# Shaping a minibinder against RsbS

The target is the antagonist protein RsbS from Rhodospirillales, and the binder is a helical miniprotein of 77 residues.

Target sequence: MEGVHILTVEGVLVVTLPGVTDDRMAERLVEEVAGRLVEHRARAVVIDVSNARLIDSFMGRVLEQMARTARLMGVEPMLTGMRPEVAITLIELGMTLGGIATALSLEHGLARLRERAGGRS

Starting binder sequence: STKAAIAKVIEKSPFTPEQRQLLADNEDEAIEFWKEWDAARKANPGGIVGRLTEDEAIRASLRVFLSQLGADVSNLQ

Backbone model:
């Protein structure tokens, strides 16, 4: 589990990705995230990519699959810390950024999710 | 300068008052985001973003940046 951190905070699953990954780690990550979303009945999943300067088309599709899986489970996906090069790669792959909520940083994403939860009080 | 180029695009583009306020409040971050965006697009000049004119590329970078701030950017297509 080097470089990958998965935490649950107040119903939000936080997944921090390393700057580098391989196919085996990426596939295991999708499966583990799905299991953790069920186990903790998470309301949202935040995928932090701030440590990734580059992603390839494989990782881009994996991120999209994580987001799609979360939506099917009723979990809101959010991508945080996306650098411009990562954003351009996703555009080039035809993967919609408008289909996934994004935030500048993990901190901003968590704050936004708290504001939604606090609105019920 | 980079700051002046961004300011010109903001003046010429149909940003909403909310979008303009967010860009003003986060000016340094927007400039840094554009610099990285510009470098990345120039590394692939034949790609979708690489084919854009400078003004179009600045606007695209600001649209993505605003989206990351949580703004509604549907008017910017």

The site has two parts. On a target helix, P84, E85, I88, I91 and E92 meet the binder's second helix and the loop after it. Nearby, a target strand ending just before L104 meets the binder's third helix. All structures and outcomes here are computed predictions, untested by experiment. Each candidate is made from the current lead, the best design so far, and compared with it.

## The binder's first and second helices

The first candidate changes W to M at position 37, in the second helix. Our model suggests that this greatly hinders recognition of the target. Tryptophan rests against target P84, I88 and I91, whereas methionine touches P84, E85 and I88. The binder shifts, and its loop residues I48 and V49 lose their backbone hydrogen bonds to target E92. A flexible chain probably braces this surface less well than a broad ring. W37 stays.

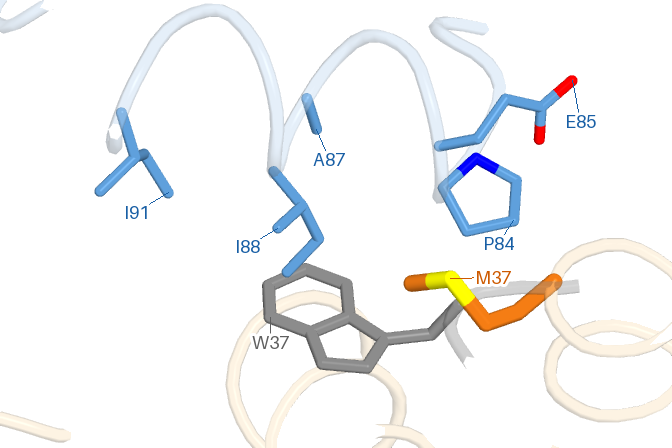
W to M at binder position 37, with the old side chain in gray, the new one in orange, and target P84, E85, A87, I88 and I91 in blue. Here and below, any dashes link polar atoms that lie close in one sampled model; the text goes by what most predictions agree on, which may be fewer bonds.

Next comes K to D at position 8, in the first helix. Modelled with the target, this variant seems to bind about as well as the current lead. Neither residue makes lasting contact with RsbS, which may be why reversing the charge matters so little. K8 is retained.

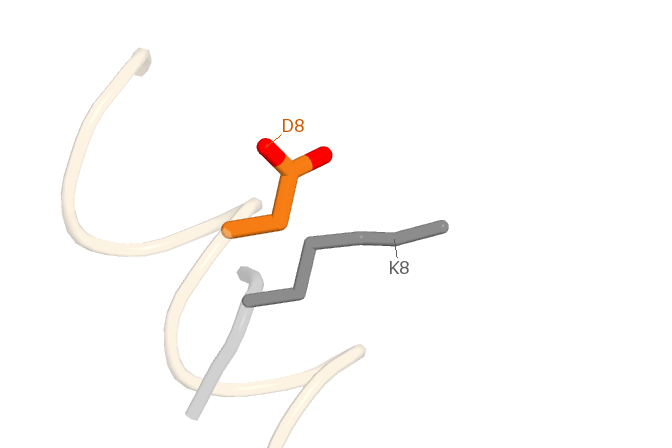
K to D at binder position 8, with no target residue near enough to be drawn.

For F to W at position 33, in the second helix, the predicted outcome is a gain of affinity. Phenylalanine touches only target P84, while tryptophan spreads across R83, P84 and A87. The larger ring plausibly buries more surface at the start of the target helix, outweighing the loss of binder Q68's contacts with target M82. This candidate becomes the current lead.

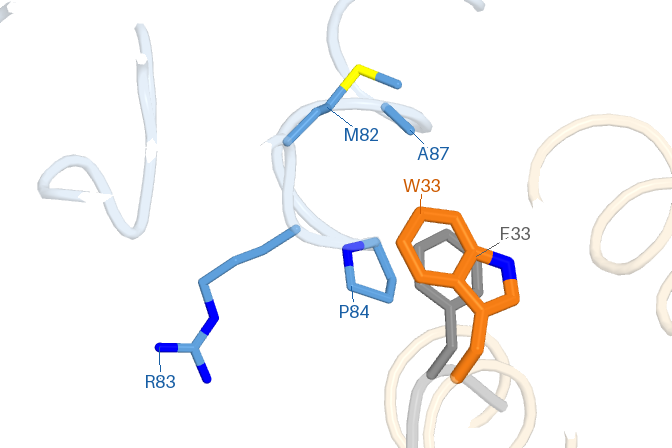
F to W at binder position 33, beside target M82, R83, P84 and A87.

Changing W to F at position 37, our model suggests, has little effect on recognition. Phenylalanine keeps the contacts with target P84, I88 and I91, so a smaller aromatic ring appears sufficient where methionine is not. Elsewhere, binder S67 gains a hydrogen bond to target T102, while binder E36 loses a salt bridge to target R83 and binder F65 parts from target L104. The lead keeps W37.

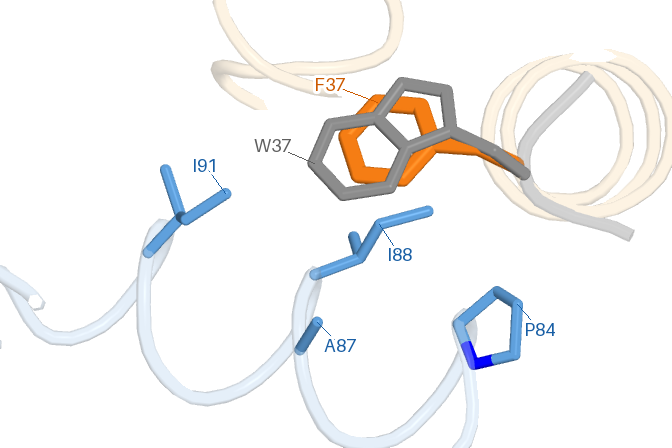
W to F at binder position 37, facing target P84, A87, I88 and I91.

## The third helix and the target strand

The variant with S to G at position 67, in the third helix, is modelled as a stronger binder. Both residues only graze target T102 and R112. Binder Q68 regains contact with target M82, and binder F65 loses contact with target L104, but this exchange does not clearly explain the improvement. G67 is carried forward.

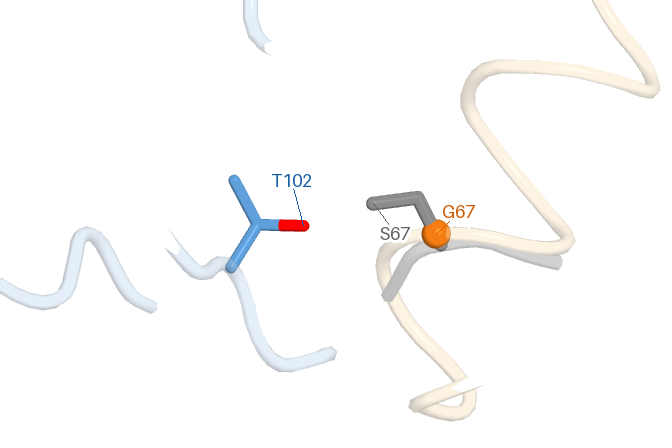
S to G at binder position 67, near target T102.

The next candidate combines G to H at position 67 with Q to M at position 68. The prediction is a gain of affinity. Where glycine hardly reaches the target, histidine lies against L97, A101 and T102. It hydrogen bonds to the backbone of target L97 and, through both side chain and backbone, to T102.

Methionine keeps glutamine's packing against target M82, A103 and L104, a nonpolar patch that suits its chemistry. Its backbone hydrogen bonds to target T102, R112 and the backbone of L104, and binder F65 returns to L104. Because the mutations arrive together, neither can take sole credit. Both enter the current lead.

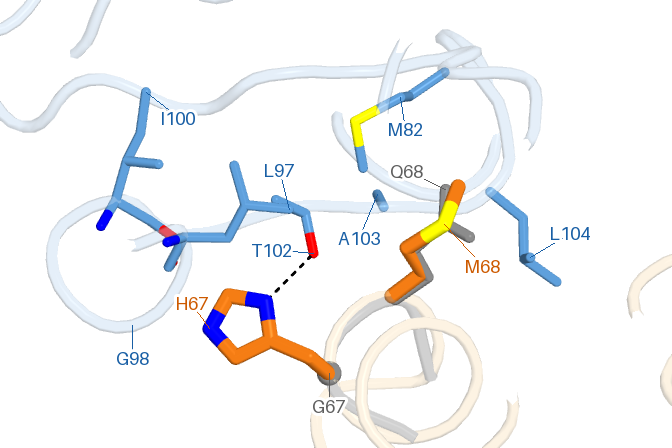
G to H at binder position 67 and Q to M at position 68, among target M82, L97, T102, A103 and L104.

With M to E at position 68, our model suggests that recognition is severely hindered. Glutamate touches target T102 and L104 and hydrogen bonds to the L104 backbone, but gives up M82 and A103. Binder W33 also loses target M82 and A87, and binder H67 loses its backbone bond to T102. The likely cost is that of drawing a charged group out of water onto a nonpolar patch. M68 stays.

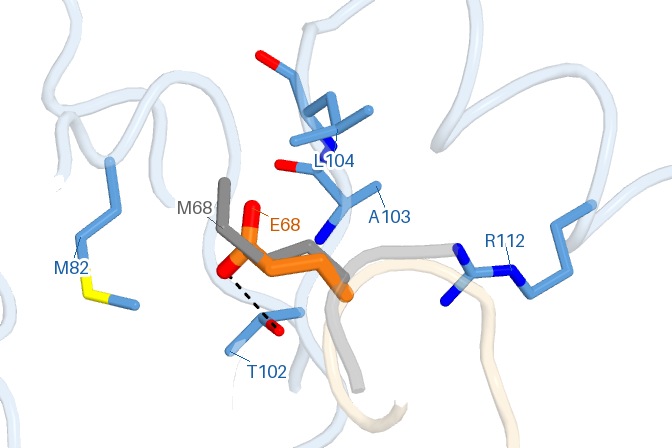
M to E at binder position 68, with target M82, T102, A103, L104 and R112.

## The second helix and its adjoining loop

Another candidate pairs W to V at position 33 with V to L at position 49. Modelled with the target, it appears a far weaker binder. In the current lead, W33 covers target M82, R83, P84 and A87, while V49 sits against target I88 and I91 and bonds through its backbone to E92. The variant cannot be placed reliably, so its contacts are unknown. Losing the large ring, crowding the loop, or both could be responsible. Neither mutation is kept.

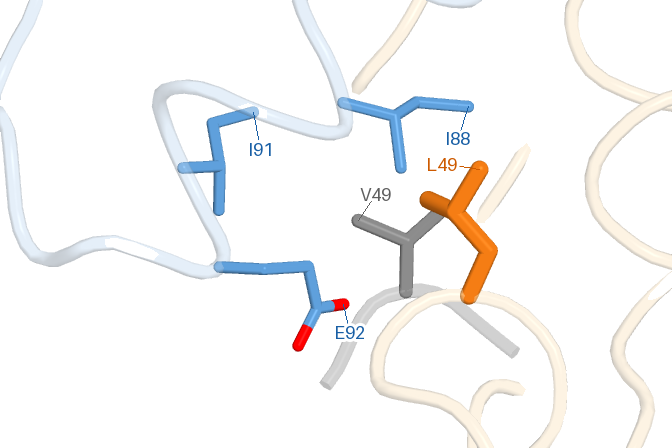
V to L at binder position 49, with the variant laid onto the earlier design's pose beside target I88, I91 and E92.

## Side chains along the target strand

For H to Q at position 67, the predicted outcome is a loss of affinity. Glutamine preserves the packing and hydrogen bond at target L97 but leaves A101 and T102, and binder M68 loses its backbone bond to T102. Holding L97 alone seems a poor substitute for spanning both it and the strand. H67 remains.

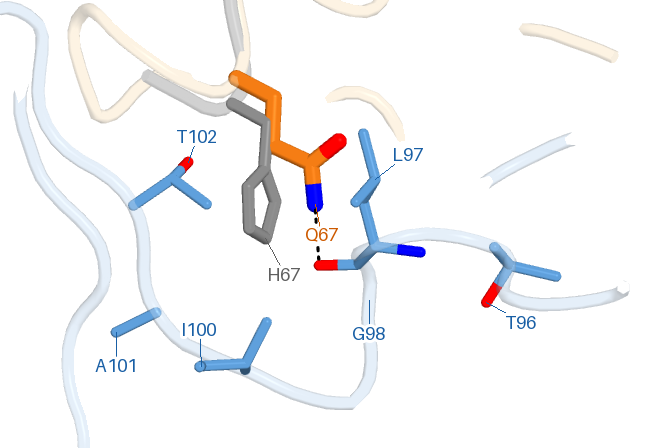
H to Q at binder position 67, near target L97, G98, I100, A101 and T102.

Our model suggests that V in place of M at position 68 hinders recognition. Valine retains backbone bonds to target T102 and L104, but touches only L104 of methionine's three packing partners. Next door, binder H67 loses its contact with target A101 and its side-chain bond to T102. Valine branches at the beta carbon, close to the backbone, and that bulk may disturb its neighbour's fit. The lead is unchanged.

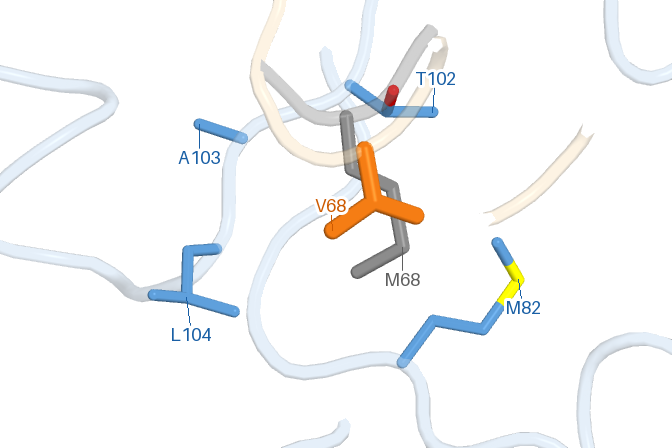
M to V at binder position 68, facing target M82, T102, A103 and L104.

The variant with H to I at position 67 is, as modelled, a weaker binder. Isoleucine merely brushes target L97, G98, T102 and R112, and none of histidine's hydrogen bonds survives. Nonpolar bulk apparently cannot replace a ring that both packs and bonds. The lead keeps H67.

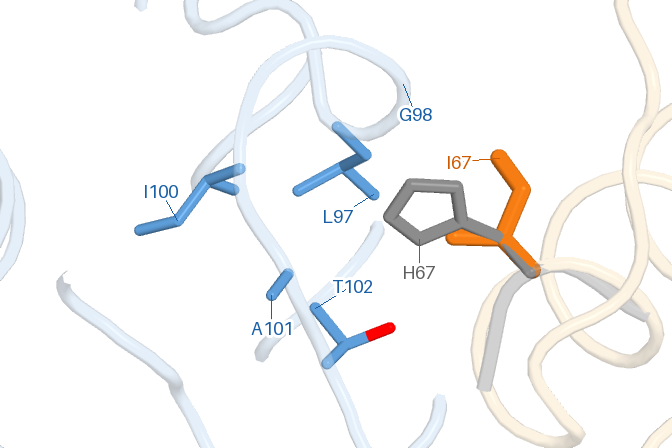
H to I at binder position 67, beside target L97, G98, I100, A101 and T102.

For M to A at position 68, the prediction is essentially no change in affinity. Alanine loses target M82 and the backbone bond with L104, yet fits against T102, A103 and L104 and keeps backbone bonds to T102 and R112. A long side chain therefore seems dispensable, and valine's result is unlikely to reflect shortness alone. With no clear gain, M68 stays.

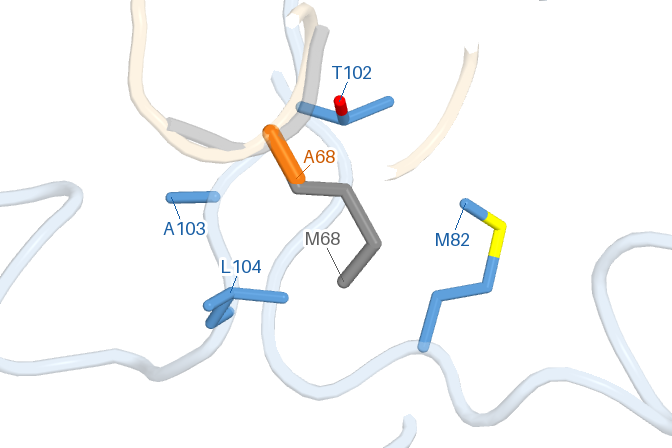
M to A at binder position 68, near target M82, T102, A103 and L104.

## Around target R83 and L104

Changing E to V at position 36, in the second helix, hinders recognition according to our model. Glutamate forms a salt bridge with target R83 and touches P84. Valine keeps only the P84 contact, and binder W33 loses target M82. The missing charge pair is the simplest explanation, and E36 is retained.

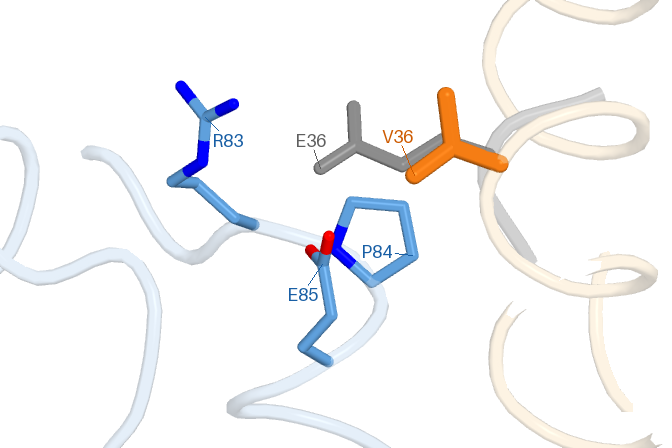
E to V at binder position 36, beside target R83, P84 and E85.

The next candidate joins E to S at position 36 with L to Y at position 69. In the modelled complex it seems a weaker binder. Serine touches target P84 but lacks the salt bridge, while tyrosine, like leucine, rests on target L104. However, L104 loses its contact with binder F65 and its backbone bond with binder M68. Either mutation could contribute, and neither is carried forward.

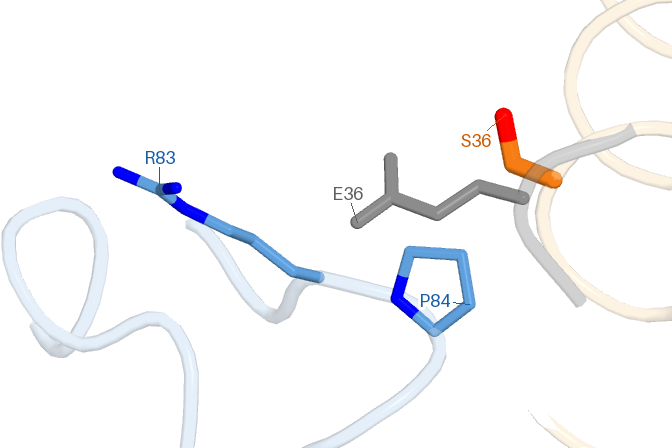
E to S at binder position 36, with target R83 and P84.

For M to I at position 68, a loss of affinity is predicted. Isoleucine still reaches target M82, A103 and L104, but its backbone bonds to L104 and R112 disappear. As with valine, binder H67 loses target A101 and its side-chain bond to T102. The repeated pattern supports the inference that beta branching fits poorly here. M68 remains.

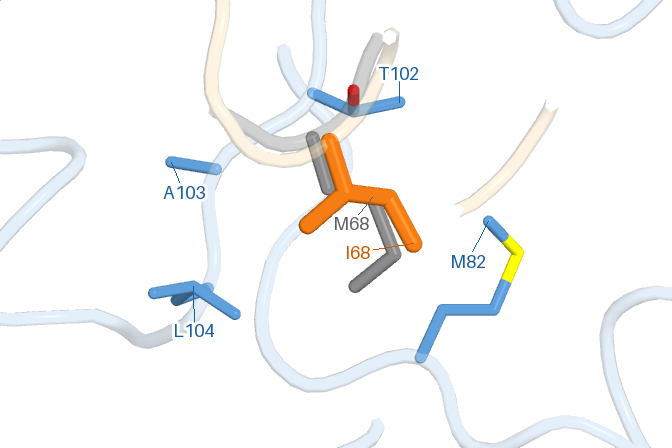
M to I at binder position 68, against target M82, T102, A103 and L104.

Our model suggests that L to P at position 69 strongly hinders recognition. Leucine's contact with target L104 goes, and proline finds no lasting partner. Binder M68 loses its backbone bonds to target T102 and R112, and binder E36 loses its salt bridge. Proline lacks an amide hydrogen and restricts the backbone, so it probably distorts this end of the third helix. L69 stays.

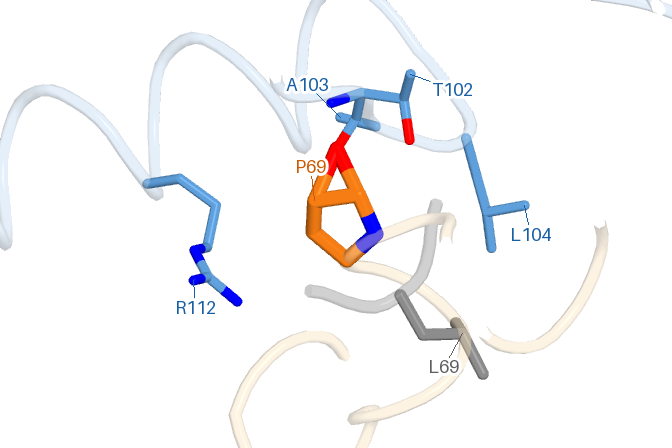
L to P at binder position 69, near target T102, A103, L104 and R112.

The variant with H to K at position 67, modelled in the complex, appears to bind more weakly. Lysine hydrogen bonds to the backbones of target L97 and I100, touches L97 and T102, and keeps the backbone bond to T102. It lacks histidine's A101 contact and side-chain bond to T102, as glutamine and isoleucine do, which suggests that these interactions matter. H67 is kept.

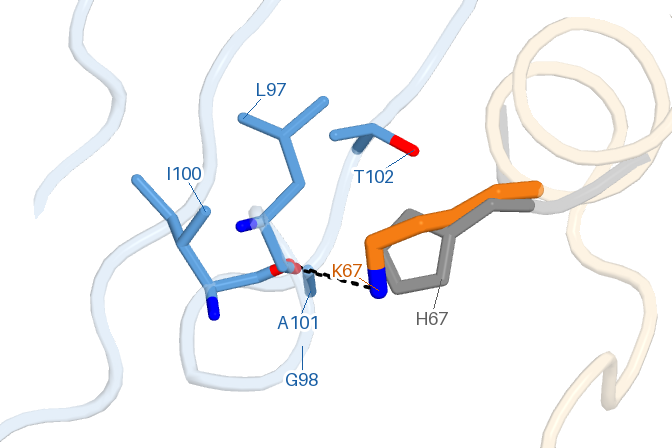
H to K at binder position 67, among target L97, G98, I100, A101 and T102.

For W to L at position 33, the predicted outcome is a large loss of affinity. Tryptophan spans target M82, R83, P84 and A87, whereas the leucine variant yields no dependable arrangement to inspect. Since this mutation stands alone, it suggests that hydrophobicity is insufficient here without a broad aromatic face. W33 remains.

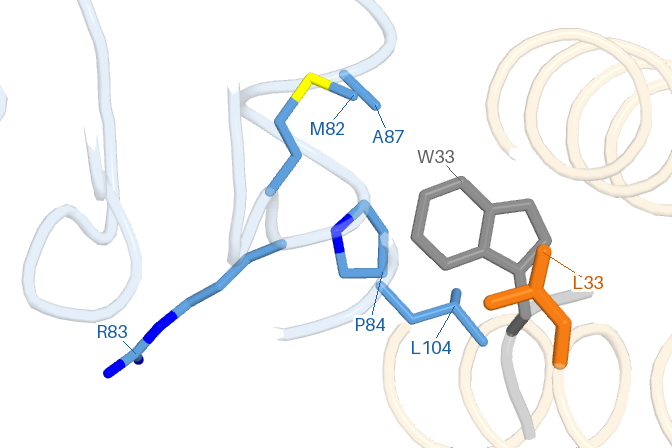
W to L at binder position 33, with target M82, R83, P84, A87 and L104.

## The whole interface

The best design overall carries F to W at position 33, S to H at position 67 (by way of G), and Q to M at position 68. It is predicted to bind far better than the starting design, and its interface is modelled with confidence.

Final binder sequence: STKAAIAKVIEKSPFTPEQRQLLADNEDEAIEWWKEWDAARKANPGGIVGRLTEDEAIRASLRVFLHMLGADVSNLQ

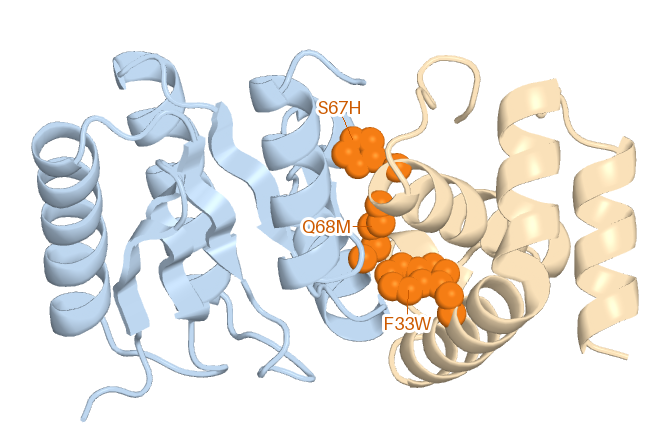
The final complex, with the target in pale blue, the binder in pale orange, and side chains that differ from the start as orange spheres.

Against the target helix, the predictions favor two aromatic binder residues: tryptophan at position 33, and tryptophan or phenylalanine at 37. They also favor glutamate at 36, opposite target R83, with the binder's loop at 48 and 49 offering its backbone to target E92.

Along the target strand, they favor histidine at binder position 67, which combines packing with hydrogen bonds to target L97 and T102. Methionine or alanine suits position 68, and leucine at 69 maintains contact with target L104. They argue against trading either aromatic anchor for an aliphatic chain, removing the charge at 36, or placing glutamine, isoleucine or lysine at 67, glutamate or a beta-branched residue at 68, or proline at 69.